Engineer: The target is protein PRY1-like isoform X2, from Macrosiphini, possibly a single domain of it: MALNDLSQNWANELAKRDVASHRPNNAYGENIYTIKSTEQVTELGIKAVNSWYNEIKYFDFQGSNDDMAASTKAFHFTQVIWKDSSELGVGASKSSKSGKLYVVCNYDPHGNIRSQFKDQVLQPSAGVP

The starting minibinder is: MRVEITVGGRRYEVELRRVSLASDEDFRDPVLLIRVIHDILKRRPGPAPFSDVEVKRLHYRLQ

A model of the two together, with the target as the first chain:
């Protein structure tokens, strides 16, 4: 769909430029992952999402919205789980120059809105077996 | 295809069916898995989360 095409086009551009950077004037949420590997494409998806999700260690679920908004080191994690972000686009590409792999995800509507963290970033279930 | 993933400190065994998804075949399985992991992490019950993807029932093992 359009969000997949947008994500793929940016991934191709990042691979061409061989640098990770956000799309200019992007109205969507955006997570970018890069790794140097020409032979490990099969693990790329797991590594990308775990890298983003593992920022949970920087997020204080007991904080205020202002505390959470200041915790910018967790912003990939908060975008991954943002409750109202209902559409996901995914693209991936490889740089012919360096062999680096690039993953771009776009989220619609975007997350990481200062006043909304407590309502949108819900604590993972503790889970009882 | 079966893959073992660790997400949020929990292990899952995921069985995937291939459907047409990505334009580049080299990235088809990673792109599918990224969508599946997002669904796991957002705890989306109900029918398949993506129109172009067939997702089998997840099998997982708690740690």
């Amino acid at each position: 769909m359009a969000l997949n095409d947008l994500s793929q086009n940016w991934a191709n551009e990042l691979a061409k430029r061989d640098v990770a950077s956000h799309r200019p004037n992007n109205a969507y949420g955006e997570n970018i992952y890069t790794i140097k590997s020409t032979e490990q494409v099969t693990e790329l998806g797991i590594k990308a999402v775990n890298s983003w999700y593992n920022e949970i260690k920087y997020f204080d679920f007991q904080g205020s919205n202002d505390d959470m908004a200041a915790s910018t080191k967790a912003f990939h994690f908060t975008q991954v789980i943002w409750k109202d972000s209902s559409e996901l686009g995914v693209g991936a590409s490889k740089s012919s120059k360096s062999g680096k792999l690039y993953v771009v995800c776009n989220y619609d509507p975007h997350g990481n809105i200062r006043s909304q963290f407590k309502d949108q970033v819900l604590q993972p279930s503790a889970g009882v077996p | 295809m079966r893959v073992e993933i660790t997400v949020g400190g929990r292990r899952y065994e995921v069985e995937l069916r291939r459907v047409s998804l990505a334009s580049d075949e080299d990235f088809r399985d990673p792109v599918l898995l990224i969508r599946v992991i997002h669904d796991i992490l957002k705890r989306r019950p109900g029918p398949a989360p993506f129109s172009d993807v067939e997702v089998k029932r997840l099998h997982y093992r708690l740690q």

Analyst: Every structure and every effect on binding here is computed, not measured.

Engineer: The I34K, H38I design and the starting binder are predicted to bind about equally. True or false?

Analyst: False; the variant is predicted to bind far worse. In the binder's first helix, Ile34 rests on target Gly45, Val49 and Val90, while His38 touches Val80 and Leu88 and hydrogen-bonds to Tyr107. The variant has no reliable pose. A charge in a nonpolar patch and a lost hydrogen bond are both plausible causes.

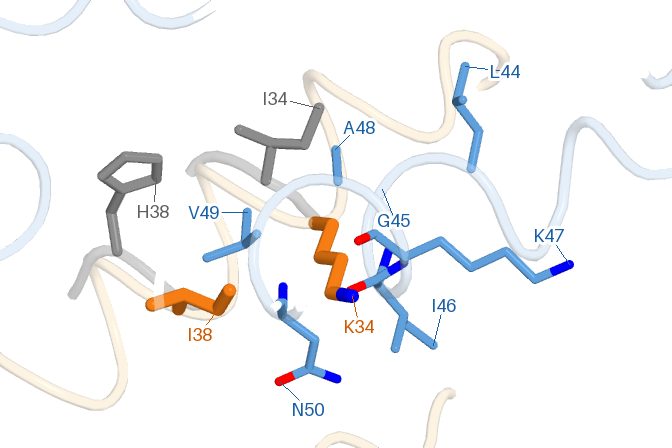
I34K and H38I laid onto the earlier pose near target Gly45, Ile46 and Val49, with old side chains gray, new ones orange and target residues blue. Each close-up shows one of several predicted models, with close polar atoms joined by dashes; only those that persist from model to model count as bonds in the text.

Engineer: Which better describes I34E with R44M: a stronger binder than the incumbent, still our starting design, or a weaker one?

Analyst: A far weaker one in the prediction, with no dependable placement. Binder Arg44 only grazes target Ser85, so I suspect the cost of burying glutamate against the target's valines, though the mutations aren't separated.

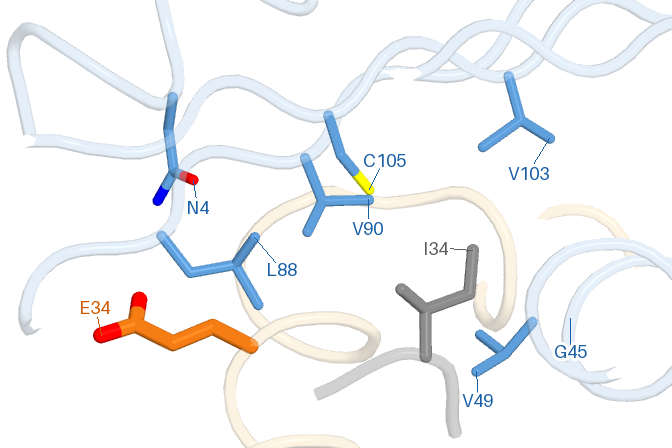
I34E laid onto the earlier pose among target Val49, Leu88 and Val90.

Engineer: Is F27A with H38S worse at binding than the incumbent?

Analyst: Yes, it's predicted to be worse. Phe27, in a binder loop, covers target Val41, Leu44, Ala92, Ser93, Lys94 and Leu101. Alanine can't span that surface, and serine probably can't reach Tyr107 as histidine does. Either loss could explain the uncertain pose.

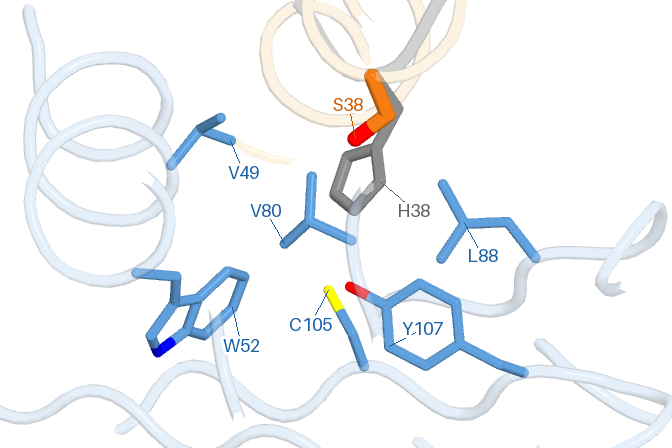
H38S near target Val80, Leu88 and Tyr107.

Engineer: What are L41H and K42E likely to do to binding?

Analyst: Diminish it, the prediction says, and no convincing pose emerges. Further along the binder helix, Leu41 leans on target Tyr53, while Lys42 touches Ile81 and hydrogen-bonds to the backbone of Trp82 and Ser85. Glutamate can't donate those bonds, and histidine is more polar than leucine, so both may contribute.

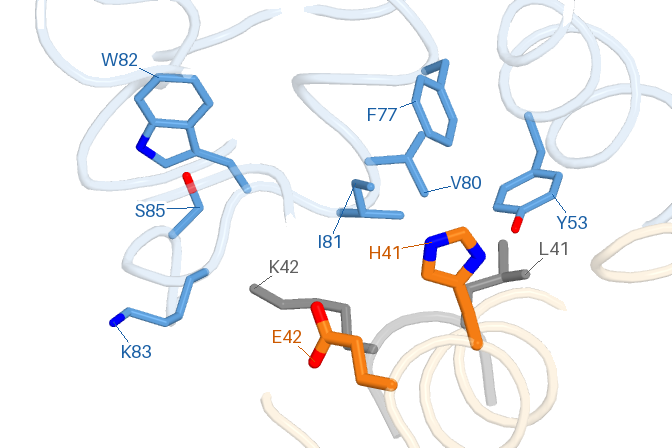
L41H and K42E laid onto the earlier pose beside target Tyr53, Ile81, Trp82 and Ser85.

Engineer: What's the binding verdict on I34V?

Analyst: Indifferent: no real change is predicted, so the incumbent stays. Valine keeps the contacts with target Gly45, Val49 and Val90, suggesting that a slightly smaller branched hydrophobe suffices. Elsewhere, binder Phe27 loses some packing and Arg10 picks up target Gly127.

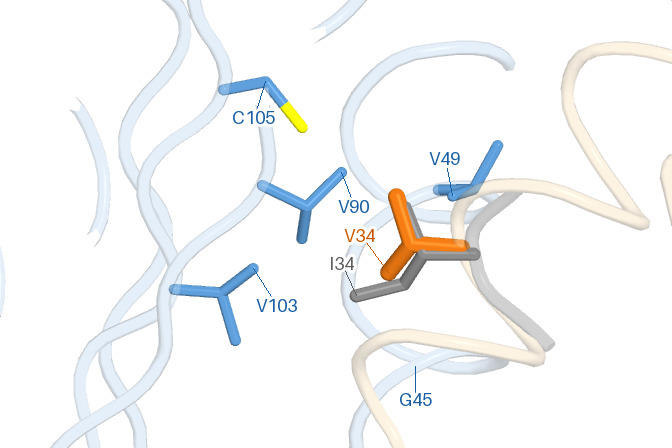
I34V beside target Gly45, Val49 and Val90.

Engineer: P30R with L41V should bind about as well as the incumbent. True or false?

Analyst: False; computed binding is worse, and the pose is unresolved. Binder Pro30 sits against target Val41 and Leu44, an unpromising spot for a long charged chain. Valine at 41 may also fall short of target Tyr53.

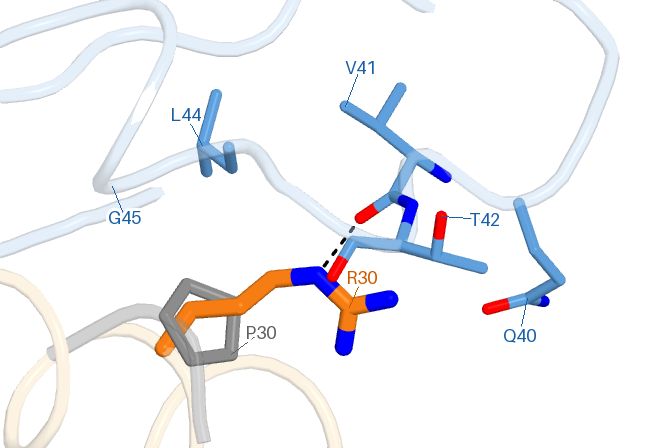
P30R near target Val41 and Leu44.

Engineer: Is the V7S, K42L, R44Y design a stronger binder or a weaker one?

Analyst: Weaker, as modelled, with no trustworthy pose. Binder Val7, in the first strand, and Arg44 only brush the target. Leucine at 42 can't make lysine's bonds to the target backbone, which makes it my suspect among the three.

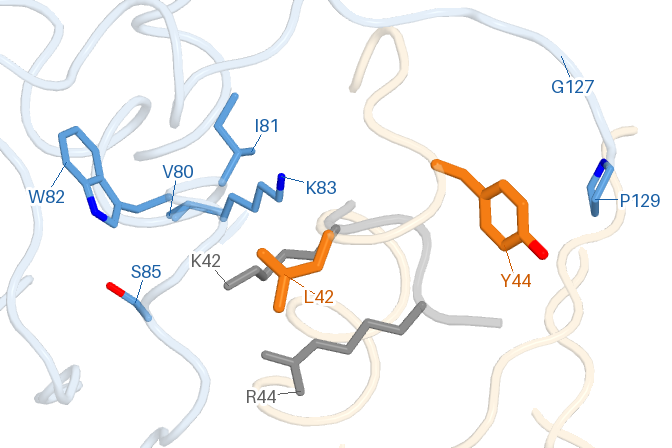
K42L and R44Y near target Ile81, Trp82, Ser85 and Pro129.

Engineer: Is P45R worse at binding than the incumbent?

Analyst: No, it's predicted to be better, and becomes the incumbent. Pro45, in the loop after the binder's first helix, has no lasting contact. Arginine lies against target Tyr53, Ile81, Leu122 and Pro124, hydrogen-bonding to Tyr53 and the Leu122 backbone. Its length and polar tip seem to suit that mixed surface. Neighboring binder Arg44 also gains bonds to target Ser125 and Pro129.

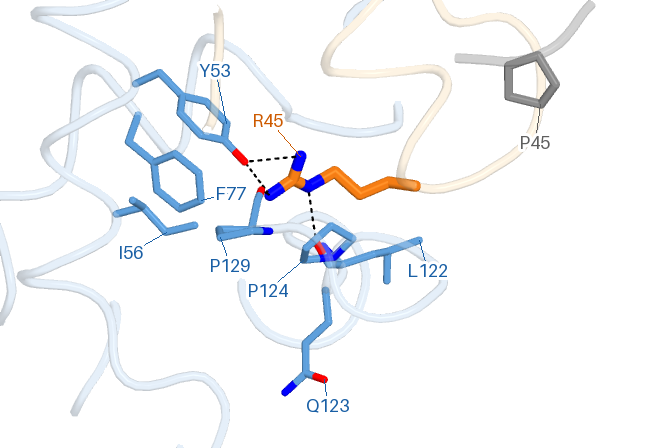
P45R, with the old binder laid onto the new pose, near target Tyr53, Leu122 and Pro124.

Engineer: What are D24Y and R44Q likely to do?

Analyst: Enhance predicted binding, so both carry forward. Binder loop residue Asp24 makes no stable contact, whereas tyrosine reaches the backbone of target Val90 with a hydrogen bond. Gln44 gives up arginine's contacts with target Ser125, Val128 and Pro129. The pose also shifts, bringing binder Val55 onto target Glu43 and Ile46, so tyrosine can't take sole credit.

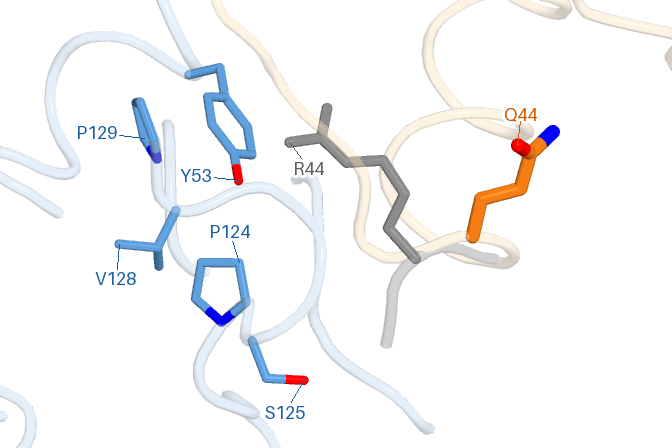
R44Q near target Ser125, Val128 and Pro129.

Engineer: What's the verdict on G46L with E54S?

Analyst: Unfavorable: weaker predicted binding. Binder Gly46 skims the target, while leucine packs against Tyr53 and hydrogen-bonds to it through the backbone. Binder position 54 makes no steady contact either way. However, Tyr24 loses its bond to target Val90 and Ile34 loses target Val103, which may outweigh the gains.

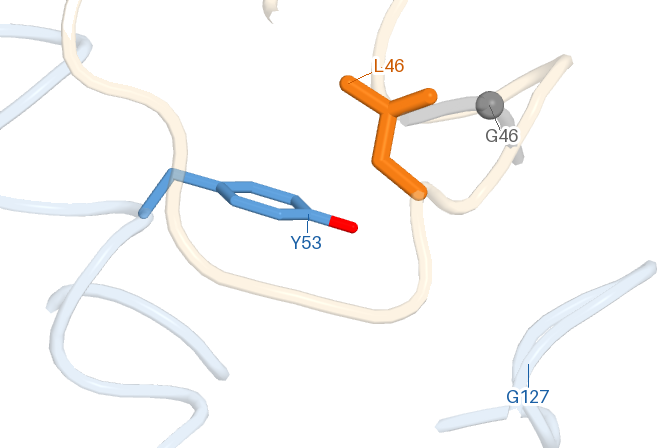
G46L beside target Tyr53 and Gly127.

Engineer: I34A and the incumbent are expected to bind about equally. True or false?

Analyst: False; it's predicted to bind far worse, with no credible pose. Binder Ile34 now touches target Gly45, Val49, Val90 and Val103. Since valine was tolerated earlier, alanine probably leaves too much of this hydrophobic site empty.

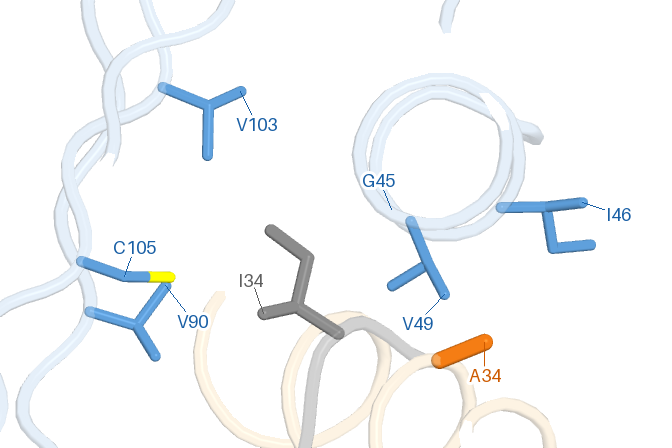
I34A among target Gly45, Val49, Val90 and Val103.

Engineer: Does R18S with P49L give a stronger binder or a weaker one?

Analyst: A much weaker one, by prediction. Binder position 18 has no steady contact before or after. Pro49, in a binder loop, rests on target Tyr53 and Asn54, but leucine only grazes Asn54, and Tyr24 again loses target Val90. Proline's rigidity may hold the loop in place.

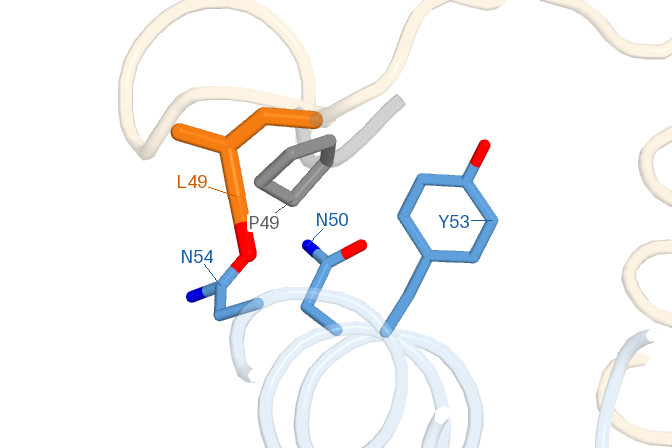
P49L near target Asn50, Tyr53 and Asn54.

Engineer: Is V7K with L41F worse at binding?

Analyst: Yes, far worse in the model. Binder Lys7 loses valine's faint touch on target Ile46, while Phe41 keeps target Tyr53 and adds Val49. Those contacts don't explain the drop.

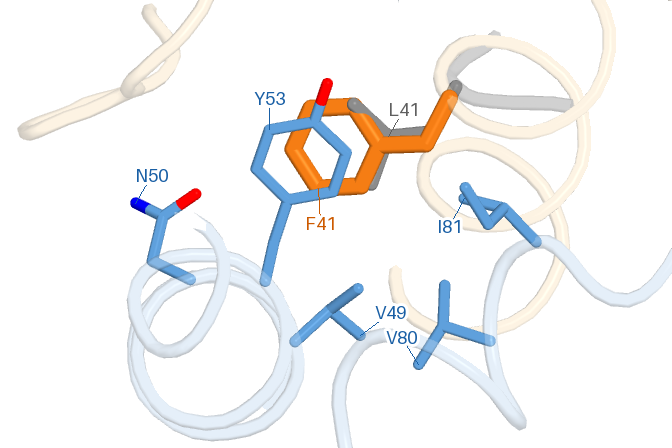
L41F beside target Val49 and Tyr53.

Engineer: What are R35Y, P47L and V55R likely to do?

Analyst: Enhance computed binding, making this the incumbent. In the binder helix, Tyr35 preserves arginine's hydrogen bonds to target Asn4 and the Leu88 backbone, and its packing on Leu88 and Val90. Binder Leu47 reaches target Lys83, where proline only brushed Gly127, and Arg55 loses valine's hold on target Glu43 and Ile46. With the pose shifting too, no single mutation earns the credit.

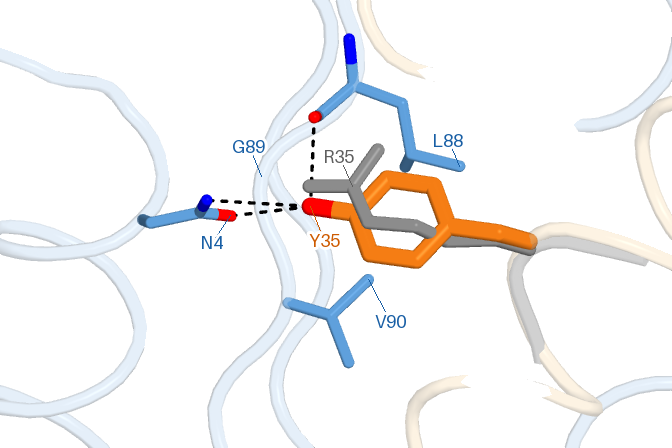
R35Y beside target Asn4, Leu88 and Val90.

Engineer: What's the verdict on Q44E with G46L?

Analyst: Favorable: stronger predicted binding, and both are kept. Binder Glu44, like glutamine, bonds to target Ser125 through its backbone, and Leu46 adds a backbone bond to target Tyr53. The pose shifts, restoring binder Ile34's contact with target Val103 and His38's with Trp52. G46L was in a weaker design earlier, so its value may depend on its surroundings.

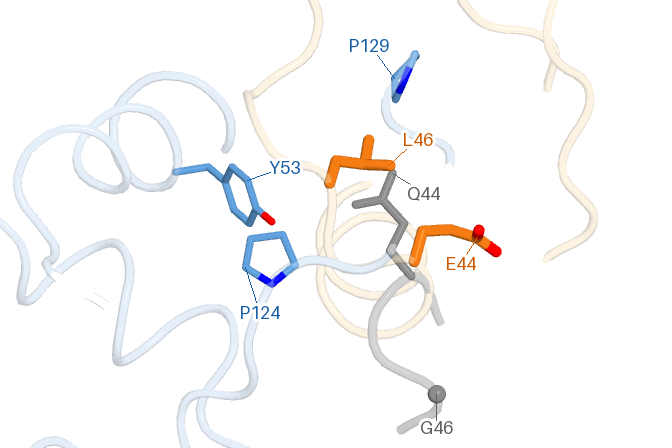
Q44E and G46L near target Tyr53, Pro124 and Pro129.

Engineer: P30H with F50T should bind about as well as the incumbent. True or false?

Analyst: False; predicted binding is far worse. Binder His30 spreads beyond proline's contacts, hydrogen-bonding to the backbone of target Val41, Leu44 and Gly45. But Thr50 loses phenylalanine's packing on target Ile46 and its backbone bond to Asn50. The pose moves and binder Tyr24 lets go of target Asn4 and Val90, so the new bonds apparently don't compensate.

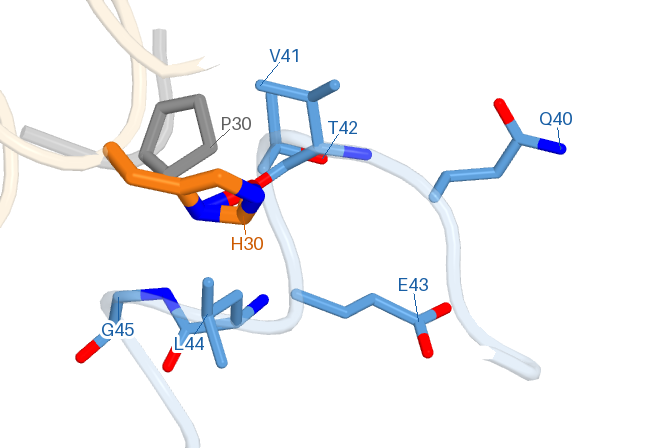
P30H against target Val41, Leu44 and Gly45.

Engineer: Is P49L alone a stronger binder or a weaker one?

Analyst: Weaker, according to the prediction. Binder Pro49 sits on target Asn50, Tyr53 and Asn54, and leucine holds none of them. This isolates the mutation and supports the idea that the loop needs proline's compact ring.

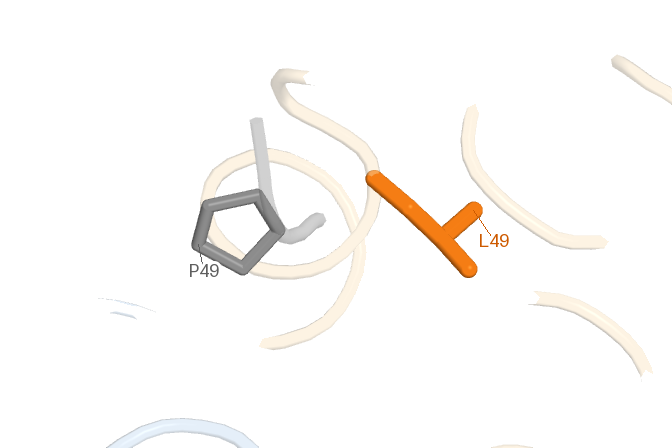
P49L, with the old binder laid onto the new pose and no target residue close enough to be drawn.

Engineer: Is L46Q with L58M worse at binding?

Analyst: Yes, it's predicted to be far worse. Binder Gln46 keeps the backbone bond to target Tyr53, and Met58, in the third strand, packs on target Ile46, which leucine only skimmed. The cost may lie elsewhere: binder Tyr24, Lys42 and Glu44 lose hydrogen bonds to target Asn4, Lys83 and Ser125, respectively.

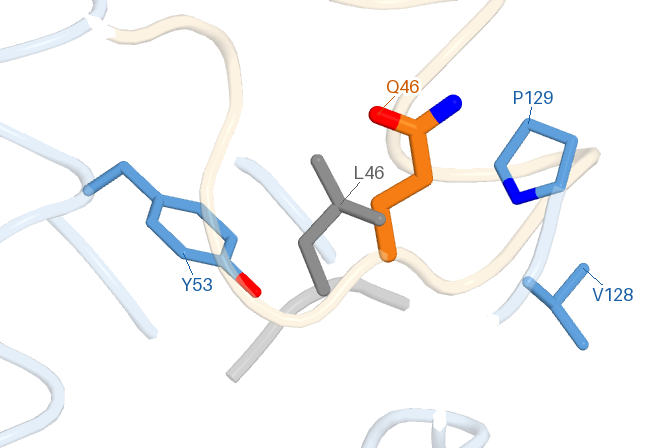
L46Q near target Tyr53, Val128 and Pro129.

Engineer: What are V7I and L47P likely to do?

Analyst: Enhance predicted binding, so both are adopted. Binder position 7 has no steady contact with either side chain. Restoring Pro47 trades leucine's packing on target Pro124 for light touches on Ile56, Pro124 and nearby loop residues. The contacts don't explain the gain, though proline may stiffen the binder loop.

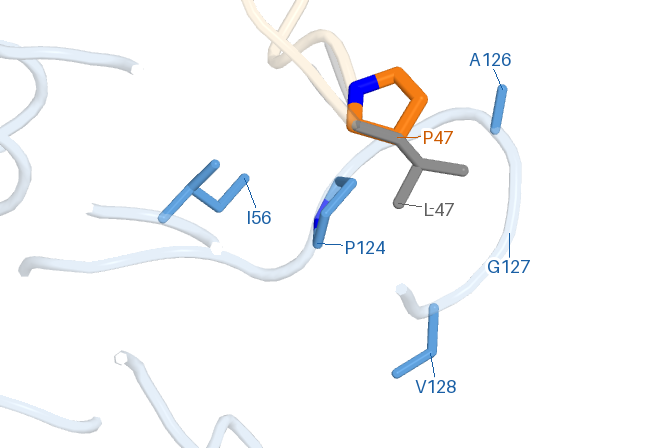
L47P near target Ile56, Pro124 and Ala126.

Engineer: Which design is best overall?

Analyst: That last one, with a confidently modelled interface and far better predicted binding than the start. It carries V7I, D24Y, R35Y, R44E, P45R, G46L and V55R: MRVEITIGGRRYEVELRRVSLASYEDFRDPVLLIYVIHDILKRERLPAPFSDVERKRLHYRLQ

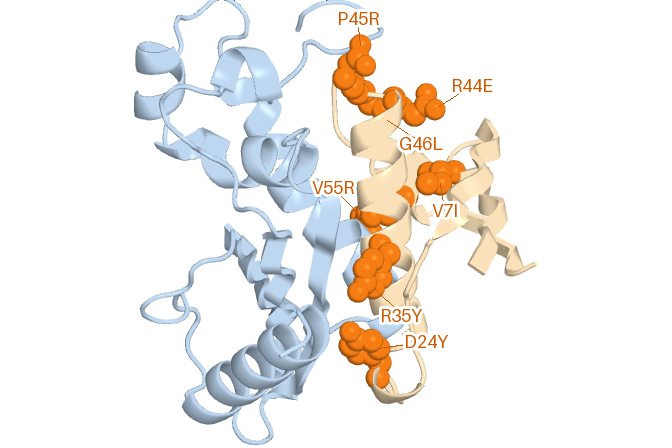
The final complex, with the target pale blue, the binder pale orange and side chains that differ from the start as orange spheres.

Engineer: So what does this target want from a binder?

Analyst: The predictions favor a helix with a branched hydrophobe at binder position 34, isoleucine or valine, facing target Val49 and Val90. Around it, the best design keeps Phe27 and Pro30 on target Val41 and Leu44, Leu41 on Tyr53, His38 bonded to Tyr107, and Lys42 donating hydrogen bonds to the backbone around Trp82. Binder tyrosines at 24 and 35 combine packing with bonds to target Asn4 and the strand holding Leu88 and Val90. Most of these preferences rest on combined mutations.

Single mutations support two choices in the following binder loop: arginine at 45, reaching target Leu122 and Pro124, and proline at 49, against target Tyr53 and Asn54. Beside it, binder Phe50 covers target Ile46.

The predictions argue against alanine at binder position 34, probably charge there too, and leucine at 49. They also caution against chasing new contacts when established hydrogen bonds are lost along the way.